# Editing a nanobody against a Pseudomonas DUF2188 protein

The target is a DUF2188 domain-containing protein from Pseudomonas, and the binder is a nanobody.

Target sequence: MNTYRIERTSTGWAMFRARNTRPTIEAFTKEELITMAAELLAGKNASIRIKNTNGTFQELRLQTWREESPDREGQIQETRR

Starting nanobody: QVQLVESGGGLVQAGDSLRLSCAASGRTFGRYIMGWFRQALGKEREFVAVITGSRPATYYTDSVKGRFTISRDNAKNTVYLQMNSLKPEDTAVYYCARFEIRSGDGSLRRRPEEYWGQGTQVTVSS

Predicted complex (target, then binder):
Amino acid sequence: MNTYRIERTSTGWAMFRARNTRPTIEAFTKEELITMAAELLAGKNASIRIKNTNGTFQELRLQTWREESPDREGQIQETRR
Amino acid sequence: QVQLVESGGGLVQAGDSLRLSCAASGRTFGRYIMGWFRQALGKEREFVAVITGSRPATYYTDSVKGRFTISRDNAKNTVYLQMNSLKPEDTAVYYCARFEIRSGDGSLRRRPEEYWGQGTQVTVSS
């Protein structure tokens, strides 16, 4: 699973991959950045920690429509069904 | 030129459910991401949920995952937020937003066009 963080910058907001110091994407507003991140990461297993301007955090969790996840032993579906 | 009108807010008790609607009027076309954001008194606006366009994926903030569901009815040009098991900390003004994403070469542009509704109040008493 890839992890990302979203933080305020001197020119707006940026998303960084885990420990990277170079941004993956940048935007002027937090909301704009979050939607760009959602589009970029659509269908991927990722988590994002958003650092608000007051220092608090908000976690964004991916929720996909993938039907192949019907069972955690899902690889087991073909073995038991 | 797009106008977004939220509705469905109100005063409810903890444990109740509400369904918010966001109807778009006016004319825009193309790929959009729609989302719900909320702002409680004295706090900065926070992300609640988004739904992507062509290959719909949904994303939620942790505090609402499992309780809230975002959905879209393209025929009605409307996005919904079904809110179950409401808690007092869900009290906020809920805003619907639409973000236009131009995708000539990768769908990420520095400044997508943003449209915001006026908000609908949700108050959850204990």
């Amino acid at each position: 699973m890839n992890t990302y963080r979203i933080e305020r910058t001197s020119t707006g907001w940026a998303m960084f991959r885990a420990r990277n110091t170079r941004p993956t994407i940048e935007a002027f507003t937090k909301e704009e950045l979050i939607t760009m991140a959602a589009e970029l990461l659509a269908g991927k297993n990722a988590s994002i920690r958003i650092k608000n301007t007051n220092g608090t955090f908000q976690e964004l969790r991916l929720q996909t429509w993938r039907e192949e996840s019907p069972d955690r032993e899902g690889q087991i579906q073909e073995t038991r069904r | 030129q797009v106008q977004l009108v939220e509705s469905g807010g109100g005063l409810v008790q903890a444990g109740d459910s509400l369904r918010l609607s966001c109807a778009a009027s006016g004319r825009t076309f193309g790929r959009y991401i729609m989302g719900w954001f909320r702002q409680a008194l004295g706090k900065e606006r926070e992300f609640v949920a988004v739904i992507t366009g062509s290959r719909p994926a949904t994303y939620y903030t942790d505090s609402v995952k499992g309780r809230f569901t975002i959905s879209r009815d393209n025929a009605k040009n409307t996005v919904y937020l079904q809110m179950n098991s409401l808690k007092p900390e869900d009290t906020a003004v809920y805003y619907c937003a639409r973000f236009e994403i131009r995708s000539g070469d990768g769908s990420l542009r520095r400044r997508p066009e943003e449209y915001w509704g006026q908000g609908t109040q949700v108050t959850v008493s204990s």

Numbering runs sequentially along each chain, without an antibody scheme. The site combines a target helix, carrying Lys30, Glu31, Glu32, Thr35, Ala38 and Glu39, with a strand that includes Gln58, Leu60 and Leu62. The nanobody meets it with its framework and all three CDR loops.

All structures and binding effects here come from computer prediction, not measurement. Each round edits the current lead, the best nanobody so far, and is compared with it.

## Round 1: isoleucine 33 to valine

Ile33, in CDR1, rests against target Thr35 and Glu39. Predicted binding is essentially unchanged, so the edit is not kept. The smaller valine reaches both residues. Target Glu39 loses its contacts with binder Arg31 and Ile101 but gains a hydrogen bond from binder Ser54, which may compensate.

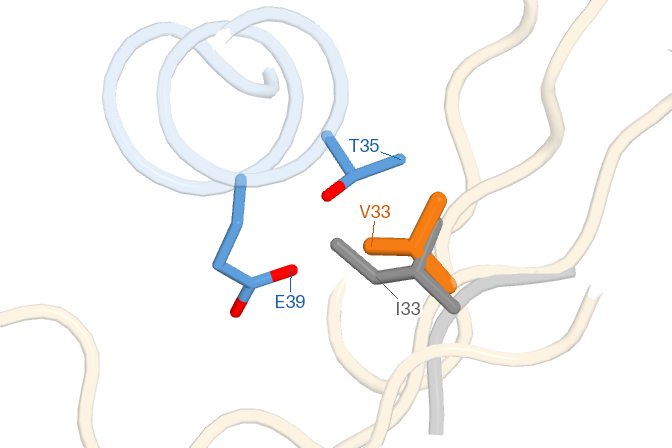
Isoleucine 33 to valine beside target Thr35 and Glu39, with the old side chain gray, the new one orange and target residues blue. Throughout, dashed lines are the polar contacts of just the one model drawn; only those that persist from model to model count as bonds in the text.

## Round 2: isoleucine 101 to leucine

Ile101, in CDR3, lies against target Glu39. Computed binding stays about level, and the lead stands. The variant's placement is too uncertain to say what leucine touches.

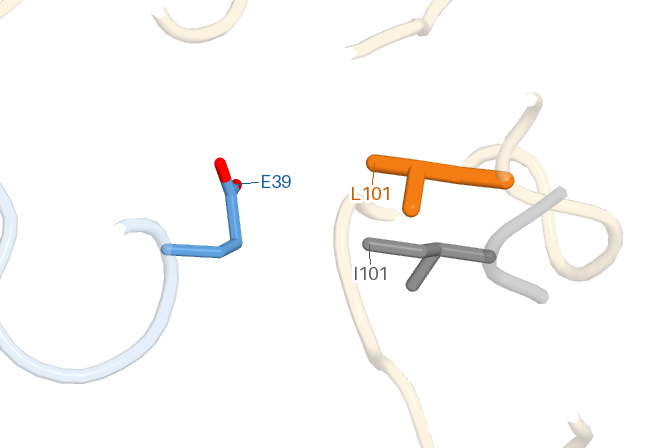
Isoleucine 101 to leucine, with target Glu39.

## Round 3: tyrosine 59 to methionine

Tyr59, in CDR2, hydrogen-bonds to the target backbone at Ala38, Leu41 and Ala42, and touches target Ala38, Leu60 and Leu62. Predicted binding is greatly improved, and this becomes the current lead.

The nanobody shifts, and methionine gives up the hydrogen bonds while adding target Ile34 and Ile48 to its nonpolar contacts. A flexible, hydrophobic chain probably fits between helix and strand better than a rigid ring with a polar tip.

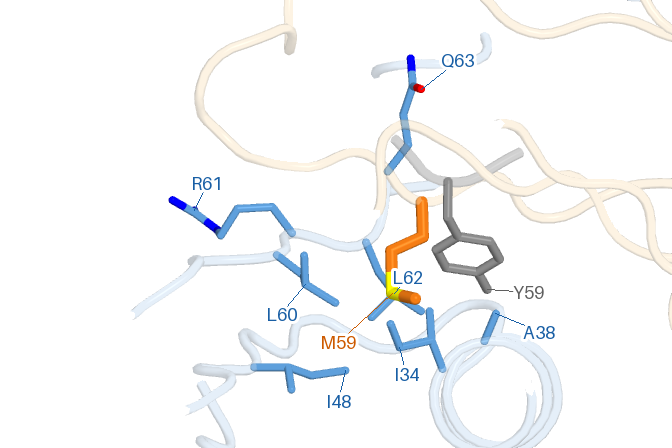
Tyrosine 59 to methionine among target Ile34, Ala38, Ile48, Leu60 and Leu62.

## Round 4: proline 56 to isoleucine, phenylalanine 99 to methionine, leucine 108 to methionine, arginine 111 to glutamine

Pro56, in CDR2, grazes target Glu68. In CDR3, Phe99 covers target Glu31, Glu32 and Thr35, Leu108 touches target Glu26 through Phe28, and Arg111 leans on target Phe28.

The predicted effect is strongly negative, and the set is dropped. Ile56 gains a backbone bond to target Trp65, but each methionine loses a partner and Gln111 has no stable contact. The thinner CDR3 interface may be responsible, though no edit is isolated.

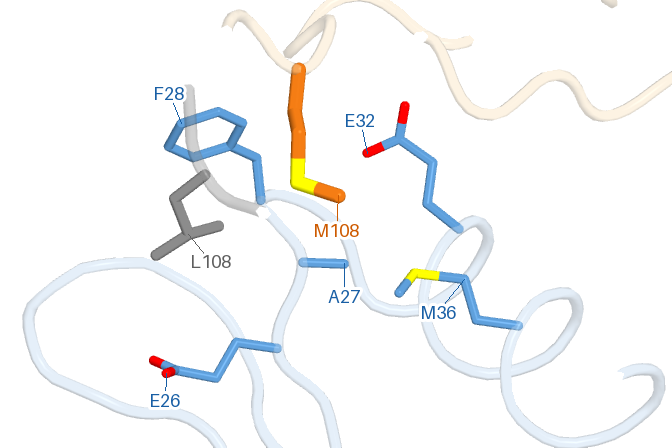
Leucine 108 to methionine near target Glu26, Ala27 and Phe28, with the old binder overlaid on the new pose.

## Round 5: threonine 58 to glycine

Thr58, in CDR2, forms a backbone-to-backbone hydrogen bond with target Gln63. Computed binding goes down, so threonine stays. The bond disappears, and glycine only brushes target Arg61 and Gln63. Its flexibility probably loosens the backbone pairing.

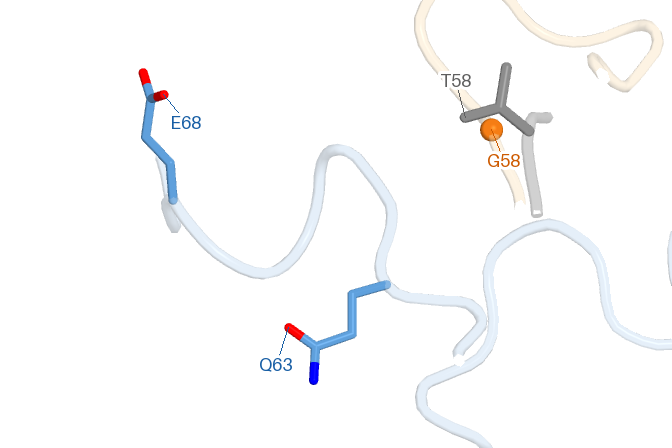
Threonine 58 to glycine, with target Gln63 and Glu68.

## Round 6: arginine 55 to tyrosine, proline 56 to asparagine, threonine 58 to asparagine, methionine 59 to isoleucine

Within CDR2, Arg55 has no lasting contact, Pro56 skims target Glu68, Thr58 pairs with target Gln63, and Met59 fills the hydrophobic patch. Predicted binding is sharply reduced, and nothing is kept.

Asn58 preserves the backbone bond, but Ile59 reaches only target Ala38 and Leu62. Branching close to the backbone may suit this patch poorly, although the other edits could contribute.

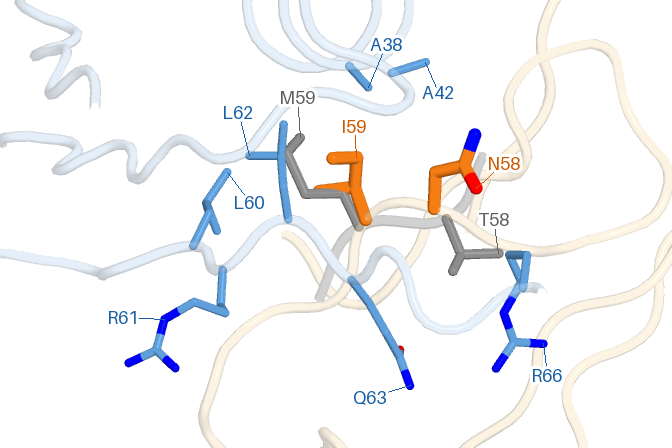
Methionine 59 to isoleucine and threonine 58 to asparagine, with target Ala38, Leu60, Leu62 and Gln63.

## Round 7: glycine 106 to glutamine

Gly106, in CDR3, sits at the fringe of target Glu26. The predicted effect is neutral, leaving the lead in place. Glutamine finds no consistent partner, suggesting that this position contributes little.

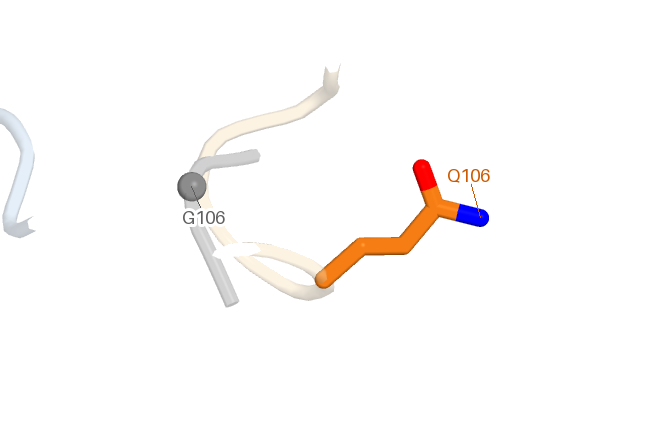
Glycine 106 to glutamine, with the old binder overlaid on the new pose and no target residue close enough to draw.

## Round 8: methionine 59 to leucine

Met59 contacts target Ile34, Ala38, Ile48, Leu60 and Leu62. Computed binding holds steady, and methionine is retained. Leucine misses both target isoleucines but keeps the rest and adds target Arg61. Nonpolar coverage of target Ala38, Leu60 and Leu62 therefore seems to be what matters most.

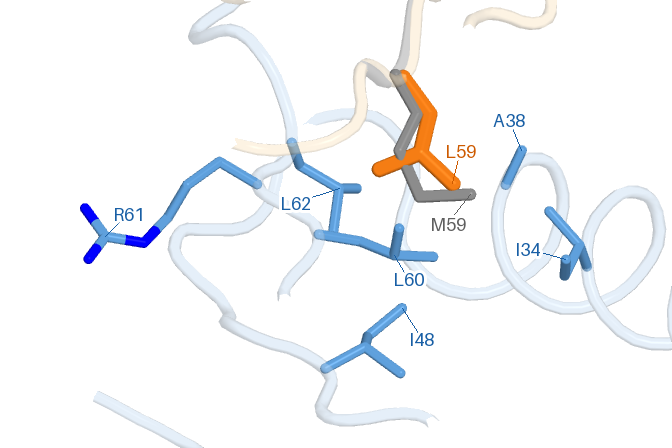
Methionine 59 to leucine, with target Ile34, Ala38, Ile48, Leu60, Arg61 and Leu62.

## Round 9: arginine 111 to isoleucine

Arg111 lies against target Phe28. Predicted binding is reduced, and the edit is discarded. Isoleucine makes no stable contact, the pose moves, and binder Leu108 leaves target Glu26 and Ala27. Arginine's reach, and perhaps its charge near the acidic helix, may help position CDR3.

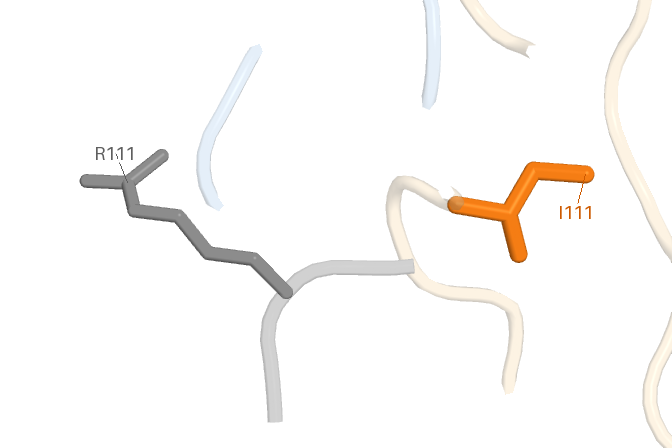
Arginine 111 to isoleucine, with the old binder overlaid on the new pose and no target residue within drawing range.

## Round 10: threonine 52 to serine, arginine 55 to serine, threonine 58 to isoleucine, phenylalanine 99 to tryptophan

Thr52, in CDR2, touches target Ala38 and Glu39, while Arg55 has no regular partner. Thr58 pairs with target Gln63, and Phe99 sits on the helix. Together the edits leave predicted binding about the same, and none is adopted.

Ser52 loses its contacts, Ile58 keeps the backbone bond, and Trp99 holds target Glu31 and Thr35. In the shifted pose, binder Leu108 disengages while Arg111 forms a salt bridge with target Glu32. Gains and losses may cancel.

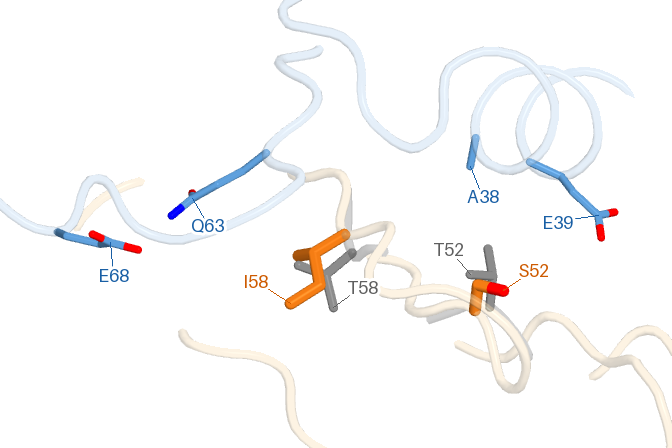
Threonine 58 to isoleucine and threonine 52 to serine, with target Ala38, Glu39 and Gln63.

## Round 11: phenylalanine 99 to glutamate

The Phe99 ring spans target Glu31, Glu32 and Thr35. Computed binding goes down steeply, so the ring stays. Glutamate touches only target Thr35, and the salt bridge from binder Arg45 to target Glu31 breaks. Losing the broad ring is a likely cause, probably compounded by charge repulsion.

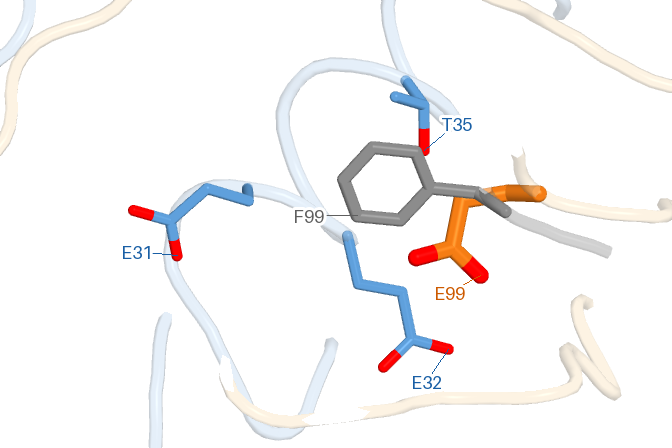
Phenylalanine 99 to glutamate facing target Glu31, Glu32 and Thr35.

## Round 12: phenylalanine 99 to leucine

The same ring, on the same three helix residues, gives way to a smaller nonpolar group. The predicted effect is strongly negative, and the lead is unaltered. No reliable pose emerges to explain this, but the result suggests that hydrophobicity alone cannot replace an aromatic face.

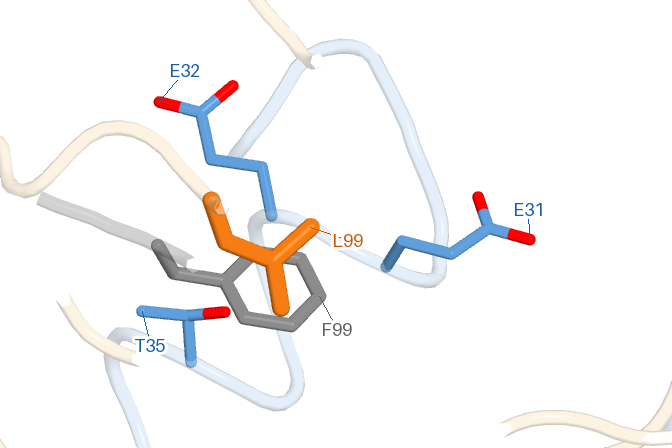
Phenylalanine 99 to leucine, with target Glu31, Glu32 and Thr35.

## Round 13: isoleucine 33 to leucine, methionine 59 to valine, glycine 106 to valine, arginine 110 to glycine

Ile33 touches target Thr35 and Glu39, and Met59 occupies the hydrophobic patch. In CDR3, Gly106 and Arg110 graze target Glu26 and Phe28, respectively. Predicted binding is reduced, and the set is rejected.

Leu33 keeps its partners and Val106 finds target Leu40, but Val59 retains only target Leu62. The backbone bond from binder Tyr60 to target Arg61 also goes. An underfilled patch is a plausible, unproven cause.

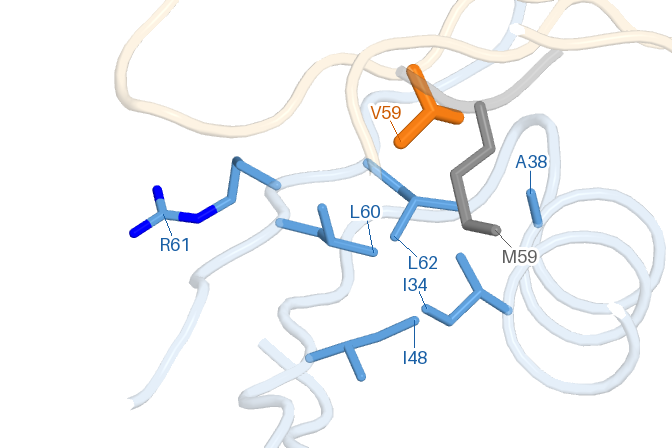
Methionine 59 to valine, with target Ile34, Ala38, Ile48, Leu60 and Leu62.

## Round 14: proline 56 to glycine, glycine 106 to proline, leucine 108 to alanine, proline 112 to valine

Pro56 and Gly106 have only glancing contacts. Leu108 meets target Glu26 through Phe28, and Pro112, also in CDR3, touches target Glu32. Computed binding scarcely moves, and the lead stands. Val112 keeps its partner, while the other new residues have no lasting contact. The packing of Leu108 appears dispensable, at least in this combination.

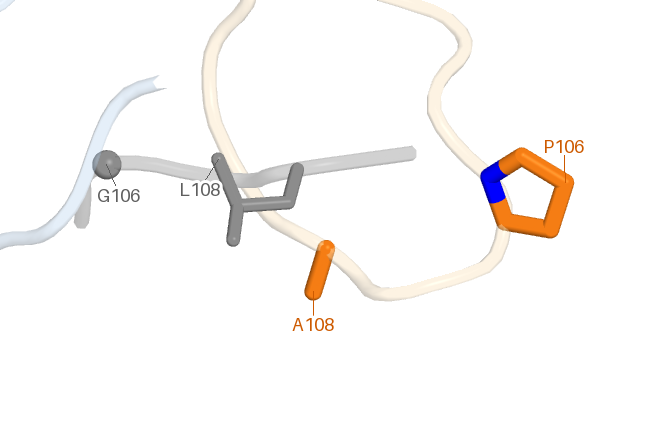
Leucine 108 to alanine and glycine 106 to proline, with the old binder overlaid on the new pose and no target residue near enough to show.

## Round 15: threonine 58 to serine, phenylalanine 99 to glutamine, arginine 102 to glycine, arginine 110 to leucine

Thr58 bonds to target Gln63 and Phe99 covers the helix. In CDR3, Arg102 forms a salt bridge with target Glu32, and Arg110 brushes target Phe28. The predicted effect is negative, so all four are dropped.

Ser58 keeps its bond and adds target Trp65. Gln99 and Gly102 lose contact, and Leu110 takes over the ring's former partners. That stand-in may not make up for the missing ring and salt bridge.

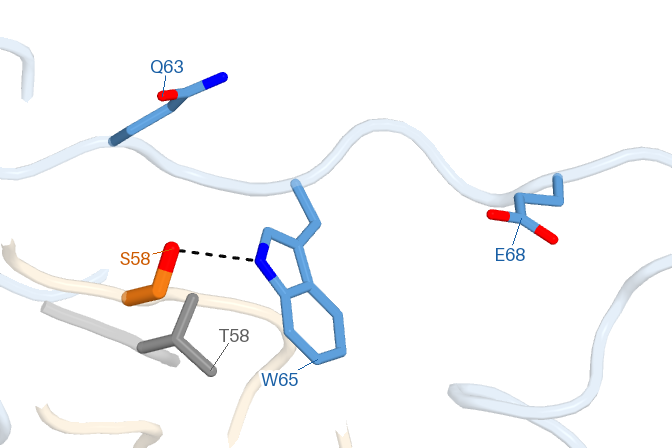
Threonine 58 to serine, with target Gln63, Trp65 and Glu68.

## Round 16: threonine 58 to isoleucine

Thr58 holds target Gln63 through its backbone. Computed binding goes up, making this the current lead. Isoleucine preserves the hydrogen bond and also packs against that glutamine. Like threonine, it branches near the backbone and favors an extended shape, but it offers more nonpolar surface, which probably explains the gain. The accompanying edits in round 10 may have masked this benefit.

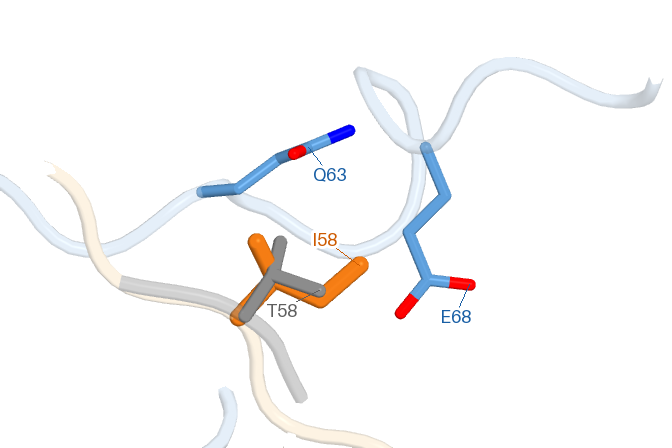
Threonine 58 to isoleucine, with target Gln63 and Glu68.

## Round 17: isoleucine 33 to valine, threonine 52 to valine, glycine 53 to tryptophan, proline 56 to glycine

Ile33 touches target Thr35 and Glu39, and Thr52 touches target Ala38 and Glu39. Gly53, in CDR2, grazes target Glu39, while Pro56 now has no stable partner. Predicted binding is improved, and all four edits enter the current lead.

Val33 keeps only target Thr35, Val52 keeps both partners, and Trp53 makes no consistent contact. As the pose shifts, Gly56 forms a backbone bond with target Trp65, and binder Ile58 packs against that tryptophan. Binder Met59 leaves target Ile34 and Ile48. Longer backbone pairing may explain the gain, but no single edit can be credited.

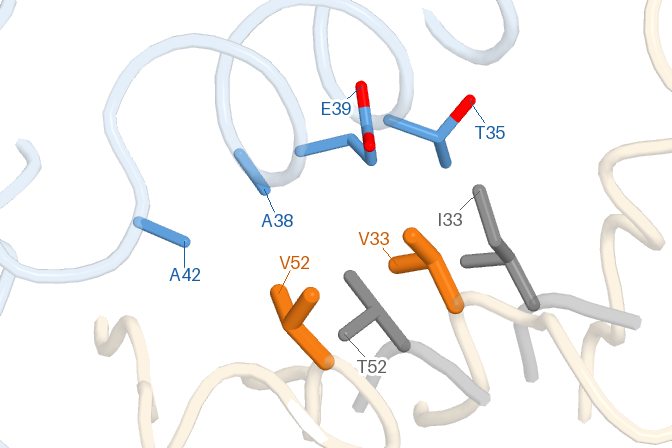
Threonine 52 to valine and isoleucine 33 to valine, with target Thr35, Ala38 and Glu39.

## Round 18: arginine 55 to serine, alanine 57 to serine, isoleucine 58 to threonine, arginine 111 to valine

Arg55 and Ala57, both in CDR2, rest on target Ala42. Ile58 engages target Gln63 and Trp65, while Arg111 touches target Phe28 and forms a salt bridge with target Glu32. Computed binding goes down, and the lead is kept.

Ser57 gains a hydrogen bond to target Gly43, but Ser55 nearly loses contact, Val111 cannot form the salt bridge, and binder positions 56 and 58 both release target Trp65. This agrees with the single edits at 58 and 111, without separating their effects.

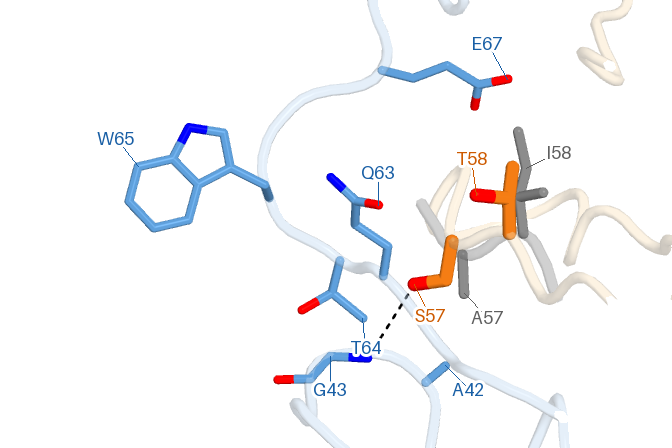
Alanine 57 to serine and isoleucine 58 to threonine, with target Ala42, Gly43, Gln63 and Trp65.

## Round 19: proline 112 to asparagine

Pro112 now only skims target Glu32. Predicted binding is effectively unchanged, so proline remains. Asparagine lightly touches target Glu32 and Met36. Binder Arg111 loses its salt bridge, suggesting that this bond is not essential by itself.

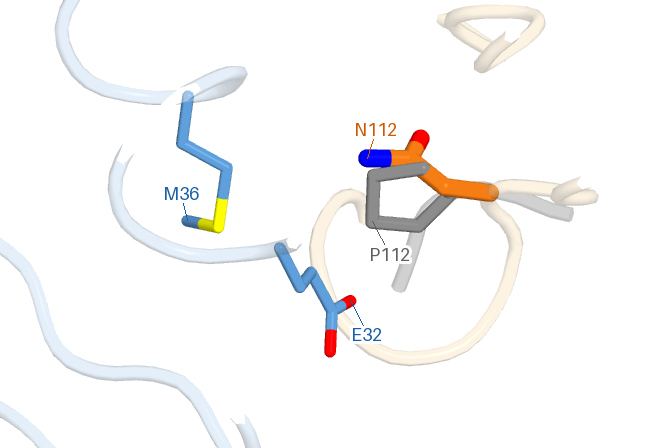
Proline 112 to asparagine, with target Glu32 and Met36.

## The resulting design

The best design is the round 17 lead, with a confidently modelled interface and far better predicted binding than the start. It carries Val33, Val52, Trp53, Gly56, Ile58 and Met59.

Final nanobody: QVQLVESGGGLVQAGDSLRLSCAASGRTFGRYVMGWFRQALGKEREFVAVIVWSRGAIMYTDSVKGRFTISRDNAKNTVYLQMNSLKPEDTAVYYCARFEIRSGDGSLRRRPEEYWGQGTQVTVSS

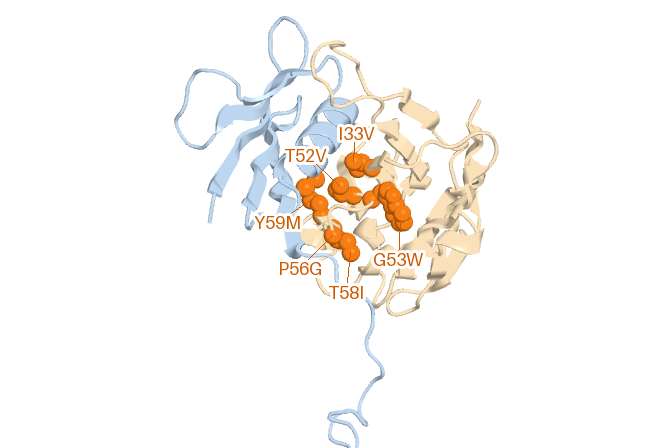
The final complex, with the target pale blue, the binder pale orange and side chains that differ from the start as orange spheres.

## What this target wants from a binder

The predictions favor methionine or leucine at binder position 59, covering target Ala38, Leu60 and Leu62. Tyrosine fares much worse there, and isoleucine and valine appear only in combinations that lower computed binding.

Along the target's edge, they favor backbone pairing from binder positions 56, 58, 60 and 62 to target Trp65, Gln63, Arg61 and Glu59. Isoleucine at 58 adds packing, whereas glycine there is best avoided.

On the acidic helix, they favor an aromatic ring at binder position 99, ideally the original phenylalanine, over glutamate or leucine, and a long arginine at 111 over a short hydrophobe. The final model also uses framework salt bridges from binder Glu44 and Arg45 to target Lys30 and Glu31, though neither position was edited. Binder positions 106 and 112 appear tolerant, with no predicted gain from the substitutions tried.